Biochemist: Our target is the N-terminal SAM-like domain of a phage integrase from Bacillaceae, and phage integrases are enzymes that cut and rejoin DNA. The binder is a nanobody. The two starting sequences, each numbered straight along the chain rather than by an antibody scheme, are these.

Target: MKRTRFLTKDEQQKLNSVDKKVHYVTDWTSAMEMFLKDCEIRGLRESTSFYYVKETRMIFRYWEEQELDISPDQLTSVHITDLILYMKNKKELSPSSINIRLRAFKTVLKWLYDNKKVPINAGDGVKRRNCSMRMR

Starting nanobody: QVQLVETGGGLVQPGGSLKLSCAASGSIFIFYDTGWYRQAPGKQRELVATMTFDGGTKSEDSVKGRFTISRDNAKNTVYLQMNSLKPEDTAVYYCNAGLLPLFGPDYWGQGTQVTVSS

Co-folded model of the target and the binder:
């Protein structure tokens, strides 16, 4: 049973179609399911996988609050920089709190890139907040 | 992909009880939020009860105190215990699960009919 409020059937088919040449993943639930299945295959503790789920869900809550709809295959370093600014300015998180949350998400992003699920590693090259302050 | 199959529906008299089961496929189901919805004839599908992946539960006001959601991760199964059933509880009951339910697609079962009548 499907809701009629989603994208048109044609638009949804284009986003989820296997006729995409590179077969990038286009929705976050599928991306996280792939990541979590790999975590299980590698024998990670369930507590470690729950940590990734918990931290990643916080980031999606931030994007929901901003009414942002950013798919995994469209995510760039600019989006990560904007996320950092949101956490600093709107949520008023400390640099260390920001870095802790980003570390979990960067692990997911790197895995997606290394496994050819997304075209770029959006977390690559985004600096830690404290490192920038130390260069003063 | 997660597949969900509901069982346990049926005909029951007012004041009776039923326990619905939702069996899920897949080893990563333990990370999902889950919920029960219902749809009566001519009405929109409505939320009944939810359980977050970390065990938090909530029941909607219309069923609070009567319906309890629970989960057995070892069996990959979510339950809805329905007590003190009323005719207005008559509906098709659907299991729902999602890893990122606010920011991505959810999975739905086919539903199980619950009918409360004398």
């Amino acid at each position: 049973m499907k809701r009629t409020r989603f994208l048109t059937k044609d638009e949804q088919q284009k986003l989820n179609s296997v006729d995409k040449k590179v077969h990038y993943v286009t929705d976050w639930t599928s991306a996280m399911e792939m990541f979590l299945k790999d975590c299980e295959i590698r024998g990670l503790r369930e507590s470690t996988s729950f940590y990734y789920v918990k931290e990643t869900r916080m980031i999606f809550r931030y994007w929901e609050e901003q009414e942002l709809d950013i798919s995994p295959d469209q995510l760039t370093s600019v989006h990560i920089t904007d996320l950092i600014l949101y956490m600093k300015n709107k949520k008023e998180l400390s640099p260390s709190s920001i870095n802790i949350r980003l570390r979990a998400f960067k692990t997911v992003l790197k895995w997606l890139y290394d496994n050819k699920k997304v075209p770029i590693n959006a977390g690559d090259g985004v600096k830690r907040r404290n490192c920038s302050m130390r260069m003063r | 992909q997660v597949q969900l199959v509901e069982t346990g529906g049926g005909l029951v008299q007012p004041g009776g009880s039923l326990k619905l089961s939702c069996a899920a496929s897949g080893s990563i189901f333990i990370f999902y939020d889950t919920g029960w919805y219902r749809q009566a004839p001519g009405k929109q599908r409505e939320l009944v009860a939810t359980m977050t992946f970390d065990g938090g539960t909530k029941s909607e006001d219309s069923v609070k105190g009567r319906f309890t959601i629970s989960r057995d991760n070892a069996k990959n199964t979510v339950y809805l215990q329905m007590n003190s059933l009323k005719p207005e509880d008559t509906a098709v009951y659907y299991c729902n699960a999602g890893l990122l339910p606010l920011f991505g697609p959810d999975y739905w079962g086919q539903g199980t009919q619950v009918t409360v009548s004398s």

Structural biologist: One caution first: the structures and outcomes we discuss are all computed, and none has been measured in a laboratory. The modelled site is mostly helical. It offers greasy and aromatic side chains, including the target's Trp28, Phe50, Phe60 and Trp63, with charged ones among them: Glu33, Glu40, Glu64 and Arg57. The starting nanobody meets it with all three of its loops, CDR1, CDR2 and CDR3.

Biochemist: Start in CDR3, where the binder's Gly104 lies near the target's Thr29. I'd like to know whether the G104Y variant should be considered a downgrade from the starting design.

Structural biologist: No, it is a predicted upgrade, and it becomes the best design so far. Gly104 has no side chain and hardly meets the target, whereas Tyr104 packs against the target's Trp28 and Phe60. The likely reason is that an aromatic ring suits this aromatic patch. The pose also shifts: the binder's Phe103 leaves Trp28 and Phe60, while its Pro101 gains contact with Phe60 and Arg61.

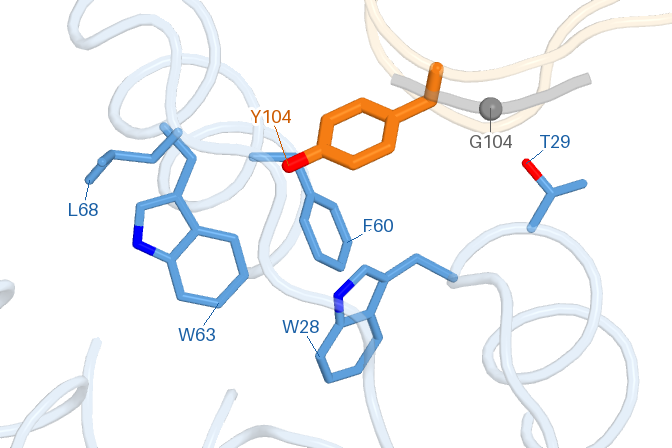
Close-up of G104Y, with the old side chain in gray, the new one in orange and the target's Trp28, Thr29, Phe60, Trp63 and Leu68 in blue. Each close-up shows one of several predicted models, with close polar atoms joined by dashes; a bond that most other predictions lack is treated as absent in the text.

Biochemist: Next, a design with two substitutions: Y32R in CDR1 and Y104W in CDR3. Does the pair compromise recognition of the target?

Structural biologist: Yes, recognition is predicted to be badly compromised, so the G104Y design remains the best so far. Before the change, the binder's Tyr32 hydrogen-bonds to the target's Glu33 and packs on it, and Tyr104 covers Trp28 and Phe60. Afterwards the model can't place either new side chain reliably, so the contacts don't explain the drop or say which substitution matters more.

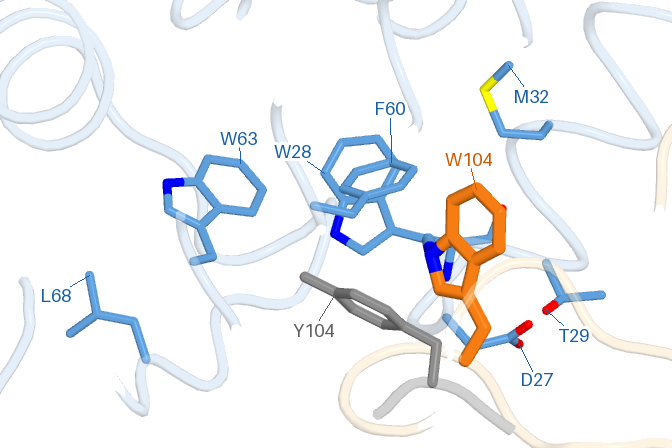
Close-up of Y104W, with the target's Asp27, Trp28, Thr29, Met32, Phe60, Trp63 and Leu68.

Biochemist: Then take position 32 alone. Is the effect of Y32F on affinity positive, negative or null?

Structural biologist: Negative, and by a large margin in the predictions; the best design so far is unchanged. Phenylalanine keeps the ring but not the hydroxyl. The hydrogen bond to the target's Glu33 disappears, and little contact with that residue remains. The hydroxyl therefore seems to matter here. Some CDR3 contacts go too, including Pro101 with the target's Arg61.

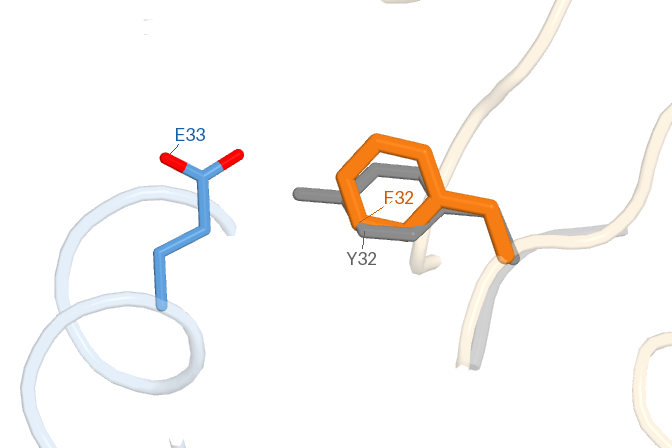
Close-up of Y32F, with the target's Glu33.

Biochemist: Back in CDR3, how would you categorise L100N with F103P: affinity-enhancing, affinity-reducing or affinity-neutral?

Structural biologist: Affinity-reducing, by prediction, so this pair is not kept. The binder's Leu100 packs on the target's Trp28, Thr29 and Phe60; Asn100 has only a backbone hydrogen bond to Arg57. Phe103 gives a backbone hydrogen bond to Glu64 and packs on Glu64, Leu68 and Asp69, while Pro103 has no lasting contact. Losing greasy surface at both positions probably hurts, but the two effects can't be separated.

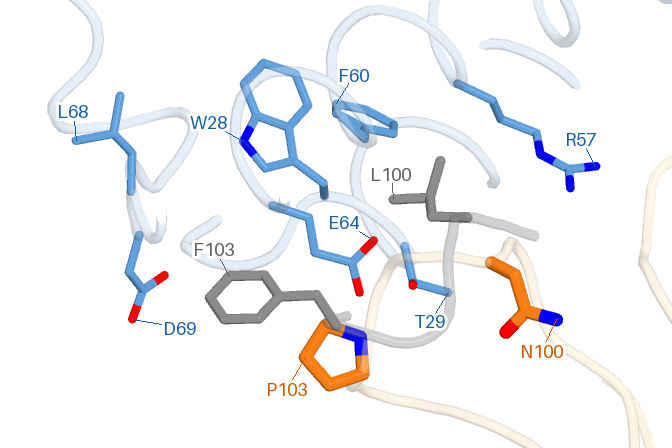
Close-up of L100N and F103P, with the target's Trp28, Thr29, Arg57, Phe60, Glu64, Leu68 and Asp69.

Biochemist: Position 32 faces a glutamate, so a positive charge is a natural thing to ask about. What happens to binding in the Y32K variant?

Structural biologist: It likely goes down, and the predicted fall is large. The best design so far still has Tyr32. Lys32 makes only slight contact with the target's Glu33, and the binder's Tyr107 loses its own hydrogen bond to the same residue. Opposite charge alone evidently doesn't replace tyrosine's ring and hydroxyl in the model.

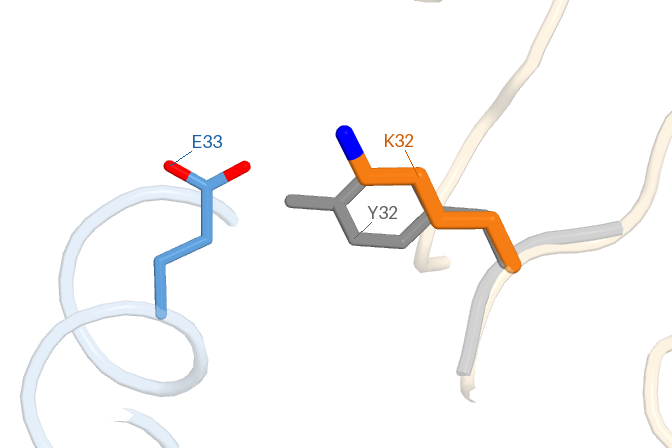
Close-up of Y32K, with the target's Glu33.

Biochemist: Now four substitutions together: I28L and F31Y in CDR1, K58N in CDR2 and P105R in CDR3. Should this variant be considered a downgrade from the best design so far?

Structural biologist: No, the predictions make it an upgrade, and all four are carried forward. The clearest new contacts belong to the binder's Arg105, which forms a salt bridge with the target's Asp27 and a hydrogen bond to Ser30, and keeps the backbone hydrogen bond to Thr29 that Pro105 had. Opposite charges may help there. Leu28 keeps Glu33 and Leu36 but drops Lys37, Tyr31 packs much as Phe31 did, and position 58 touches nothing before or after. The gain belongs to the set, since no single substitution is isolated.

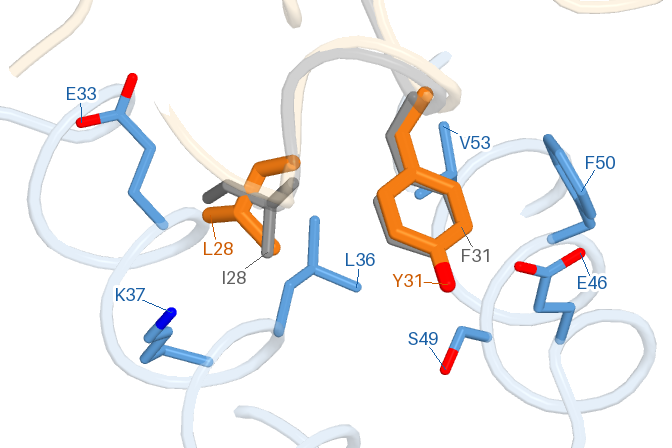
Close-up of F31Y and I28L, with the target's Glu33, Leu36, Lys37, Glu46, Ser49, Phe50 and Val53.

Biochemist: From that new best, L99I swaps one greasy CDR3 residue for another of the same size. Does it compromise recognition of the target?

Structural biologist: Yes, severely, according to the predictions, and Leu99 stays. Ile99 still packs on the target's Met32 and Leu36 and keeps the backbone hydrogen bond to Arg57, but it trades Val53 for Glu33. Nearby, the backbone hydrogen bonds from the binder's Leu102 and Phe103 to Glu64 are lost. Since the two side chains differ only in shape, shape is the likely issue, though the contacts don't fully account for so large a drop.

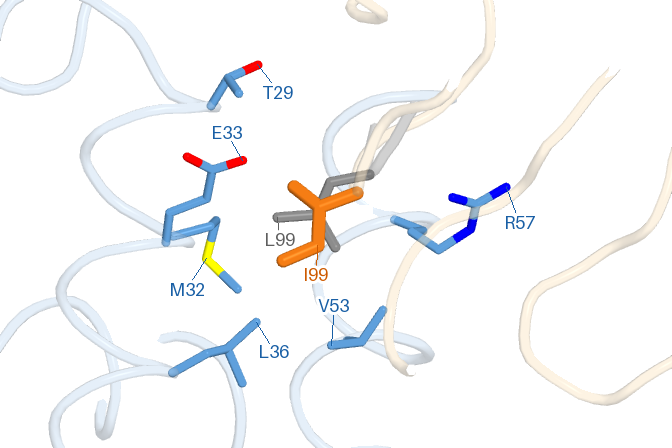
Close-up of L99I, with the target's Thr29, Met32, Glu33, Leu36, Val53 and Arg57.

Biochemist: Another set of four: S27T and D33N in CDR1, with L100V and Y104F in CDR3. Is the effect on affinity positive, negative or null?

Structural biologist: Strongly negative in the predictions, so none of the four is kept. Thr27 keeps a hydrogen bond to the target's Glu40 but not the one to Lys37. Asn33 replaces a salt bridge to Arg57 with a hydrogen bond, as expected when the charge goes. The smaller Val100 loses Thr29 and Met32, and Phe104 has no firm contact. Any of these might contribute, and the design can't rank them.

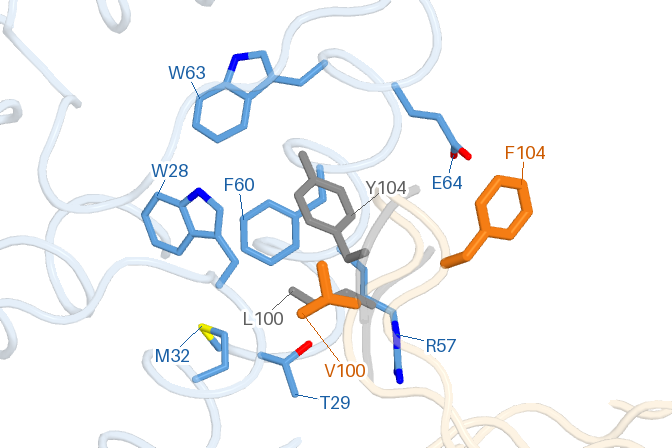
Close-up of L100V and Y104F, with the target's Trp28, Thr29, Met32, Arg57, Phe60, Trp63 and Glu64.

Biochemist: How would you categorise T34V, at the end of CDR1: affinity-enhancing, affinity-reducing or affinity-neutral?

Structural biologist: Affinity-neutral, as far as the predictions can tell, so the best design so far keeps Thr34. Neither the threonine nor the valine makes steady contact with the target, which fits the lack of effect.

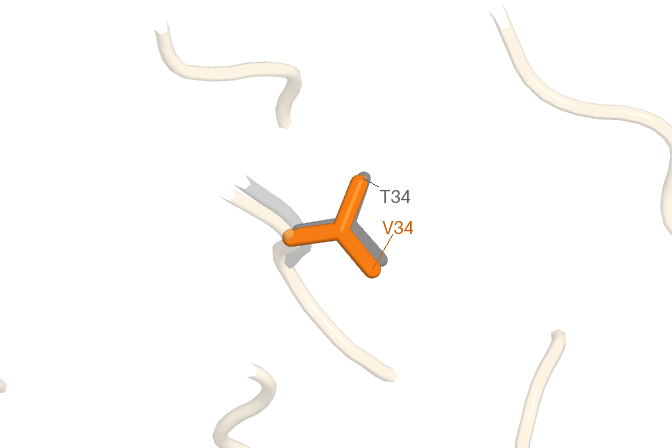
Close-up of T34V, where no target residue is close enough to be drawn.

Biochemist: Next come D33E in CDR1, F53I in CDR2, and L100Y and L102I in CDR3, all at once. What happens to binding?

Structural biologist: It likely goes down, and by a lot, so the design is set aside. Glu33 on the binder preserves the salt bridge to the target's Arg57. Ile53 keeps Phe50 but loses Val53 and Arg57. Tyr100 keeps Phe60 but gives up Trp28, Thr29 and Met32 for Arg57, and position 102 loses its backbone hydrogen bond to Glu64. The bulkier Tyr100 may fit poorly, but the blame is shared among four changes.

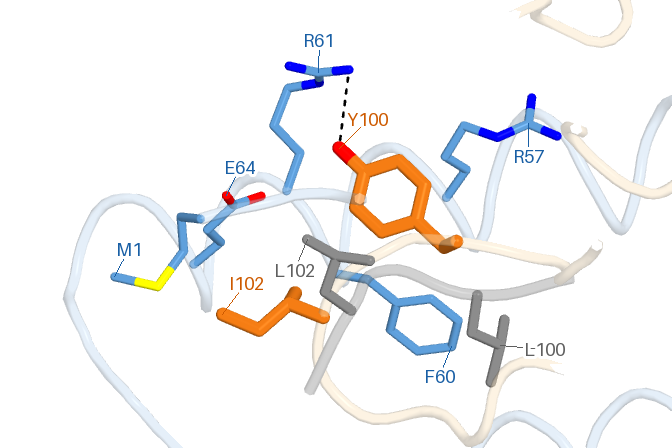
Close-up of L100Y and L102I, with the old binder laid onto the new pose and the target's Met1, Arg57, Phe60, Arg61 and Glu64.

Biochemist: One more set of four: L28P and D33N in CDR1, L99F and Y104E in CDR3. Is this variant a downgrade from the best design so far?

Structural biologist: Yes, and the predicted downgrade is large; nothing is carried forward. Pro28 has no steady contact, and Asn33 scarcely meets the target's Arg57. Phe99 still packs on Met32 and Val53 but swaps Leu36 for Thr29. Glu104 gains hydrogen bonds to Trp28 and Thr29, yet it sits close to the target's Asp27, where like charges should repel. That is one plausible cost among several.

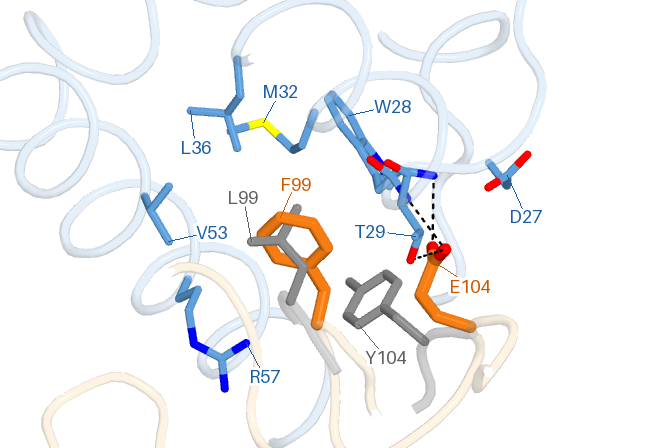
Close-up of L99F and Y104E, with the target's Asp27, Trp28, Thr29, Met32, Leu36, Val53 and Arg57.

Biochemist: Y104F has appeared only in company so far. On its own, does it compromise recognition of the target?

Structural biologist: Yes, recognition is predicted to be worse, though not drastically so, and Tyr104 stays. Phe104 packs on the target's Trp28 and Phe60 just as the tyrosine does. Only the hydroxyl is gone, so it presumably helps, but no hydrogen bond from it is seen. The one listed loss is the binder's Leu99 leaving Val53, so the contacts give only a partial explanation.

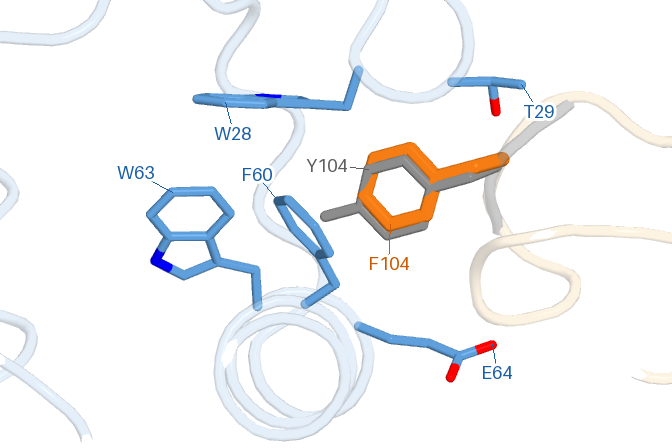
Close-up of Y104F, with the target's Trp28, Thr29, Phe60, Trp63 and Glu64.

Biochemist: In CDR1, S27R comes together with Y32F. Is the effect on affinity positive, negative or null?

Structural biologist: Negative, with a large predicted loss, so the best design so far stands. Arg27 forms a salt bridge with the target's Glu40, replacing Ser27's hydrogen bonds to Lys37 and Glu40. Phe32 again loses the hydrogen bond to Glu33. Since Y32F alone was already very costly in an earlier background, it may account for much of this; whether S27R helps or hurts stays open.

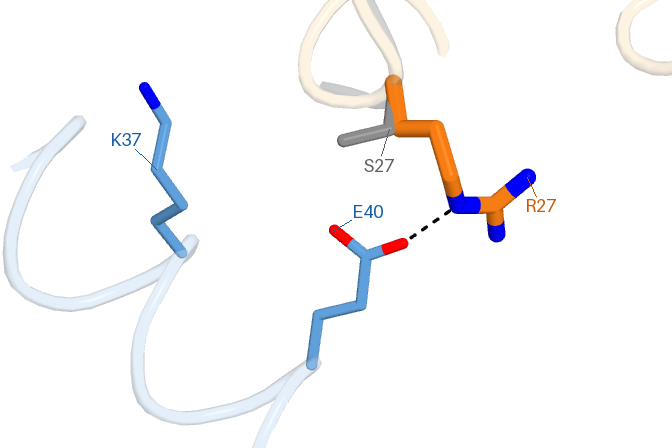
Close-up of S27R, with the target's Lys37 and Glu40.

Biochemist: How would you categorise F53S in CDR2 with G98A at the start of CDR3: affinity-enhancing, affinity-reducing or affinity-neutral?

Structural biologist: Affinity-enhancing, by prediction, and both are carried forward. The binder's Phe53 packs on the target's Phe50, Val53 and Arg57; Ser53 gives up that packing for a hydrogen bond to Arg57. Ala98 adds a backbone hydrogen bond to the same arginine. A small polar side chain may suit Arg57 better than a ring, but the two substitutions aren't separated.

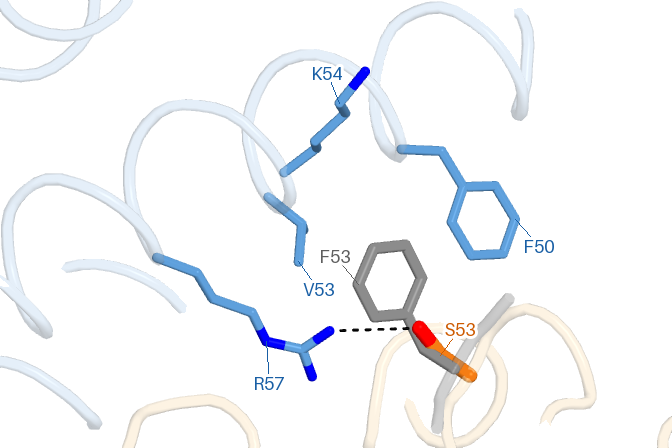
Close-up of F53S, with the target's Phe50, Val53, Lys54 and Arg57.

Biochemist: Last, from this newest best, L100N with Y104N. What happens to binding?

Structural biologist: It likely goes down, with a large predicted drop, so neither is kept. Asn100 leaves the target's Trp28, Thr29, Met32 and Phe60 for Arg57, and Asn104 has no steady contact. The binder's Phe103 moves back onto Trp28, but the hydrogen bonds to Arg57 from Ser53 and Ala98 are lost. Small polar side chains probably serve this greasy patch poorly.

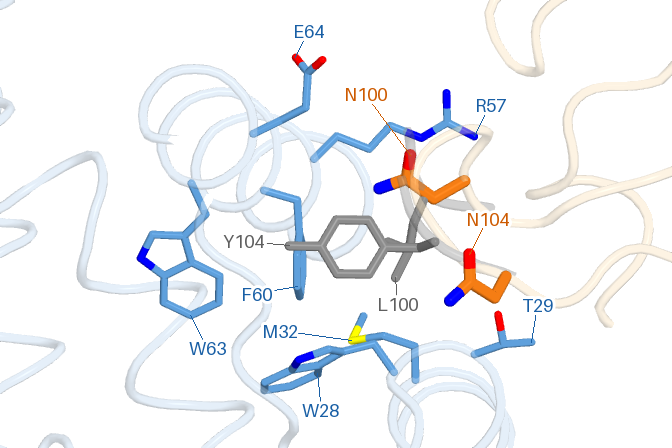
Close-up of L100N and Y104N, with the target's Trp28, Thr29, Met32, Arg57, Phe60, Trp63 and Glu64.

Biochemist: So which design finishes on top?

Structural biologist: The one carrying G104Y, then I28L, F31Y, K58N and P105R, then F53S and G98A. It is predicted to bind far better than the starting nanobody.

Final nanobody: QVQLVETGGGLVQPGGSLKLSCAASGSLFIYYDTGWYRQAPGKQRELVATMTSDGGTNSEDSVKGRFTISRDNAKNTVYLQMNSLKPEDTAVYYCNAALLPLFYRDYWGQGTQVTVSS

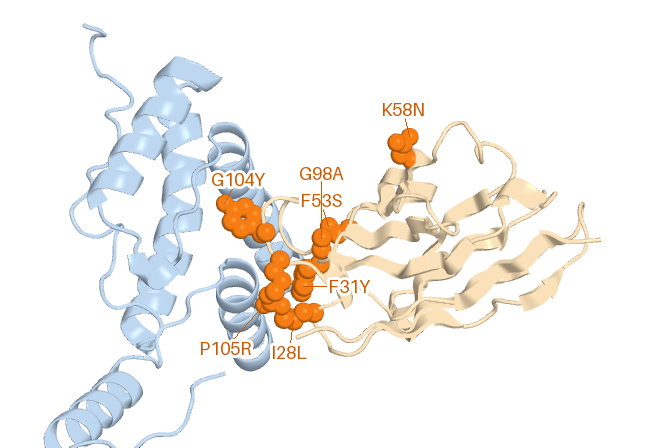
The whole final complex, with the target in pale blue, the binder in pale orange and the side chains that differ from the start as orange spheres.

Biochemist: What, then, does this target want from a binder?

Structural biologist: The predictions most clearly favor tyrosine at binder position 32, facing the target's Glu33. Phenylalanine and lysine each fail badly there alone, so neither a bare ring nor a bare charge is enough. They also favor tyrosine at 104, against Trp28 and Phe60: glycine and phenylalanine are both weaker in single tests, and the designs with tryptophan, glutamate or asparagine there all fall, though always with other changes. Leucine at 99 is strongly preferred to isoleucine.

Biochemist: And where is the evidence softer?

Structural biologist: At 100, every design that replaces leucine loses, whether with asparagine, valine or tyrosine, but never as a lone change. Keeping Asp33 opposite the target's Arg57 looks prudent for the same reason, although glutamate preserves the salt bridge. Arg105 near Asp27 and Ser53 near Arg57 both arrived in improved sets, so they are promising rather than proven. Position 34 tolerates valine and makes no contact, so it offers little leverage. Overall, the predictions favor greasy and aromatic side chains over Trp28, Met32 and Phe60, and polar or charged ones matched to Glu33, Arg57 and Asp27. They advise against small polar residues on the greasy patch and negative charge beside Asp27.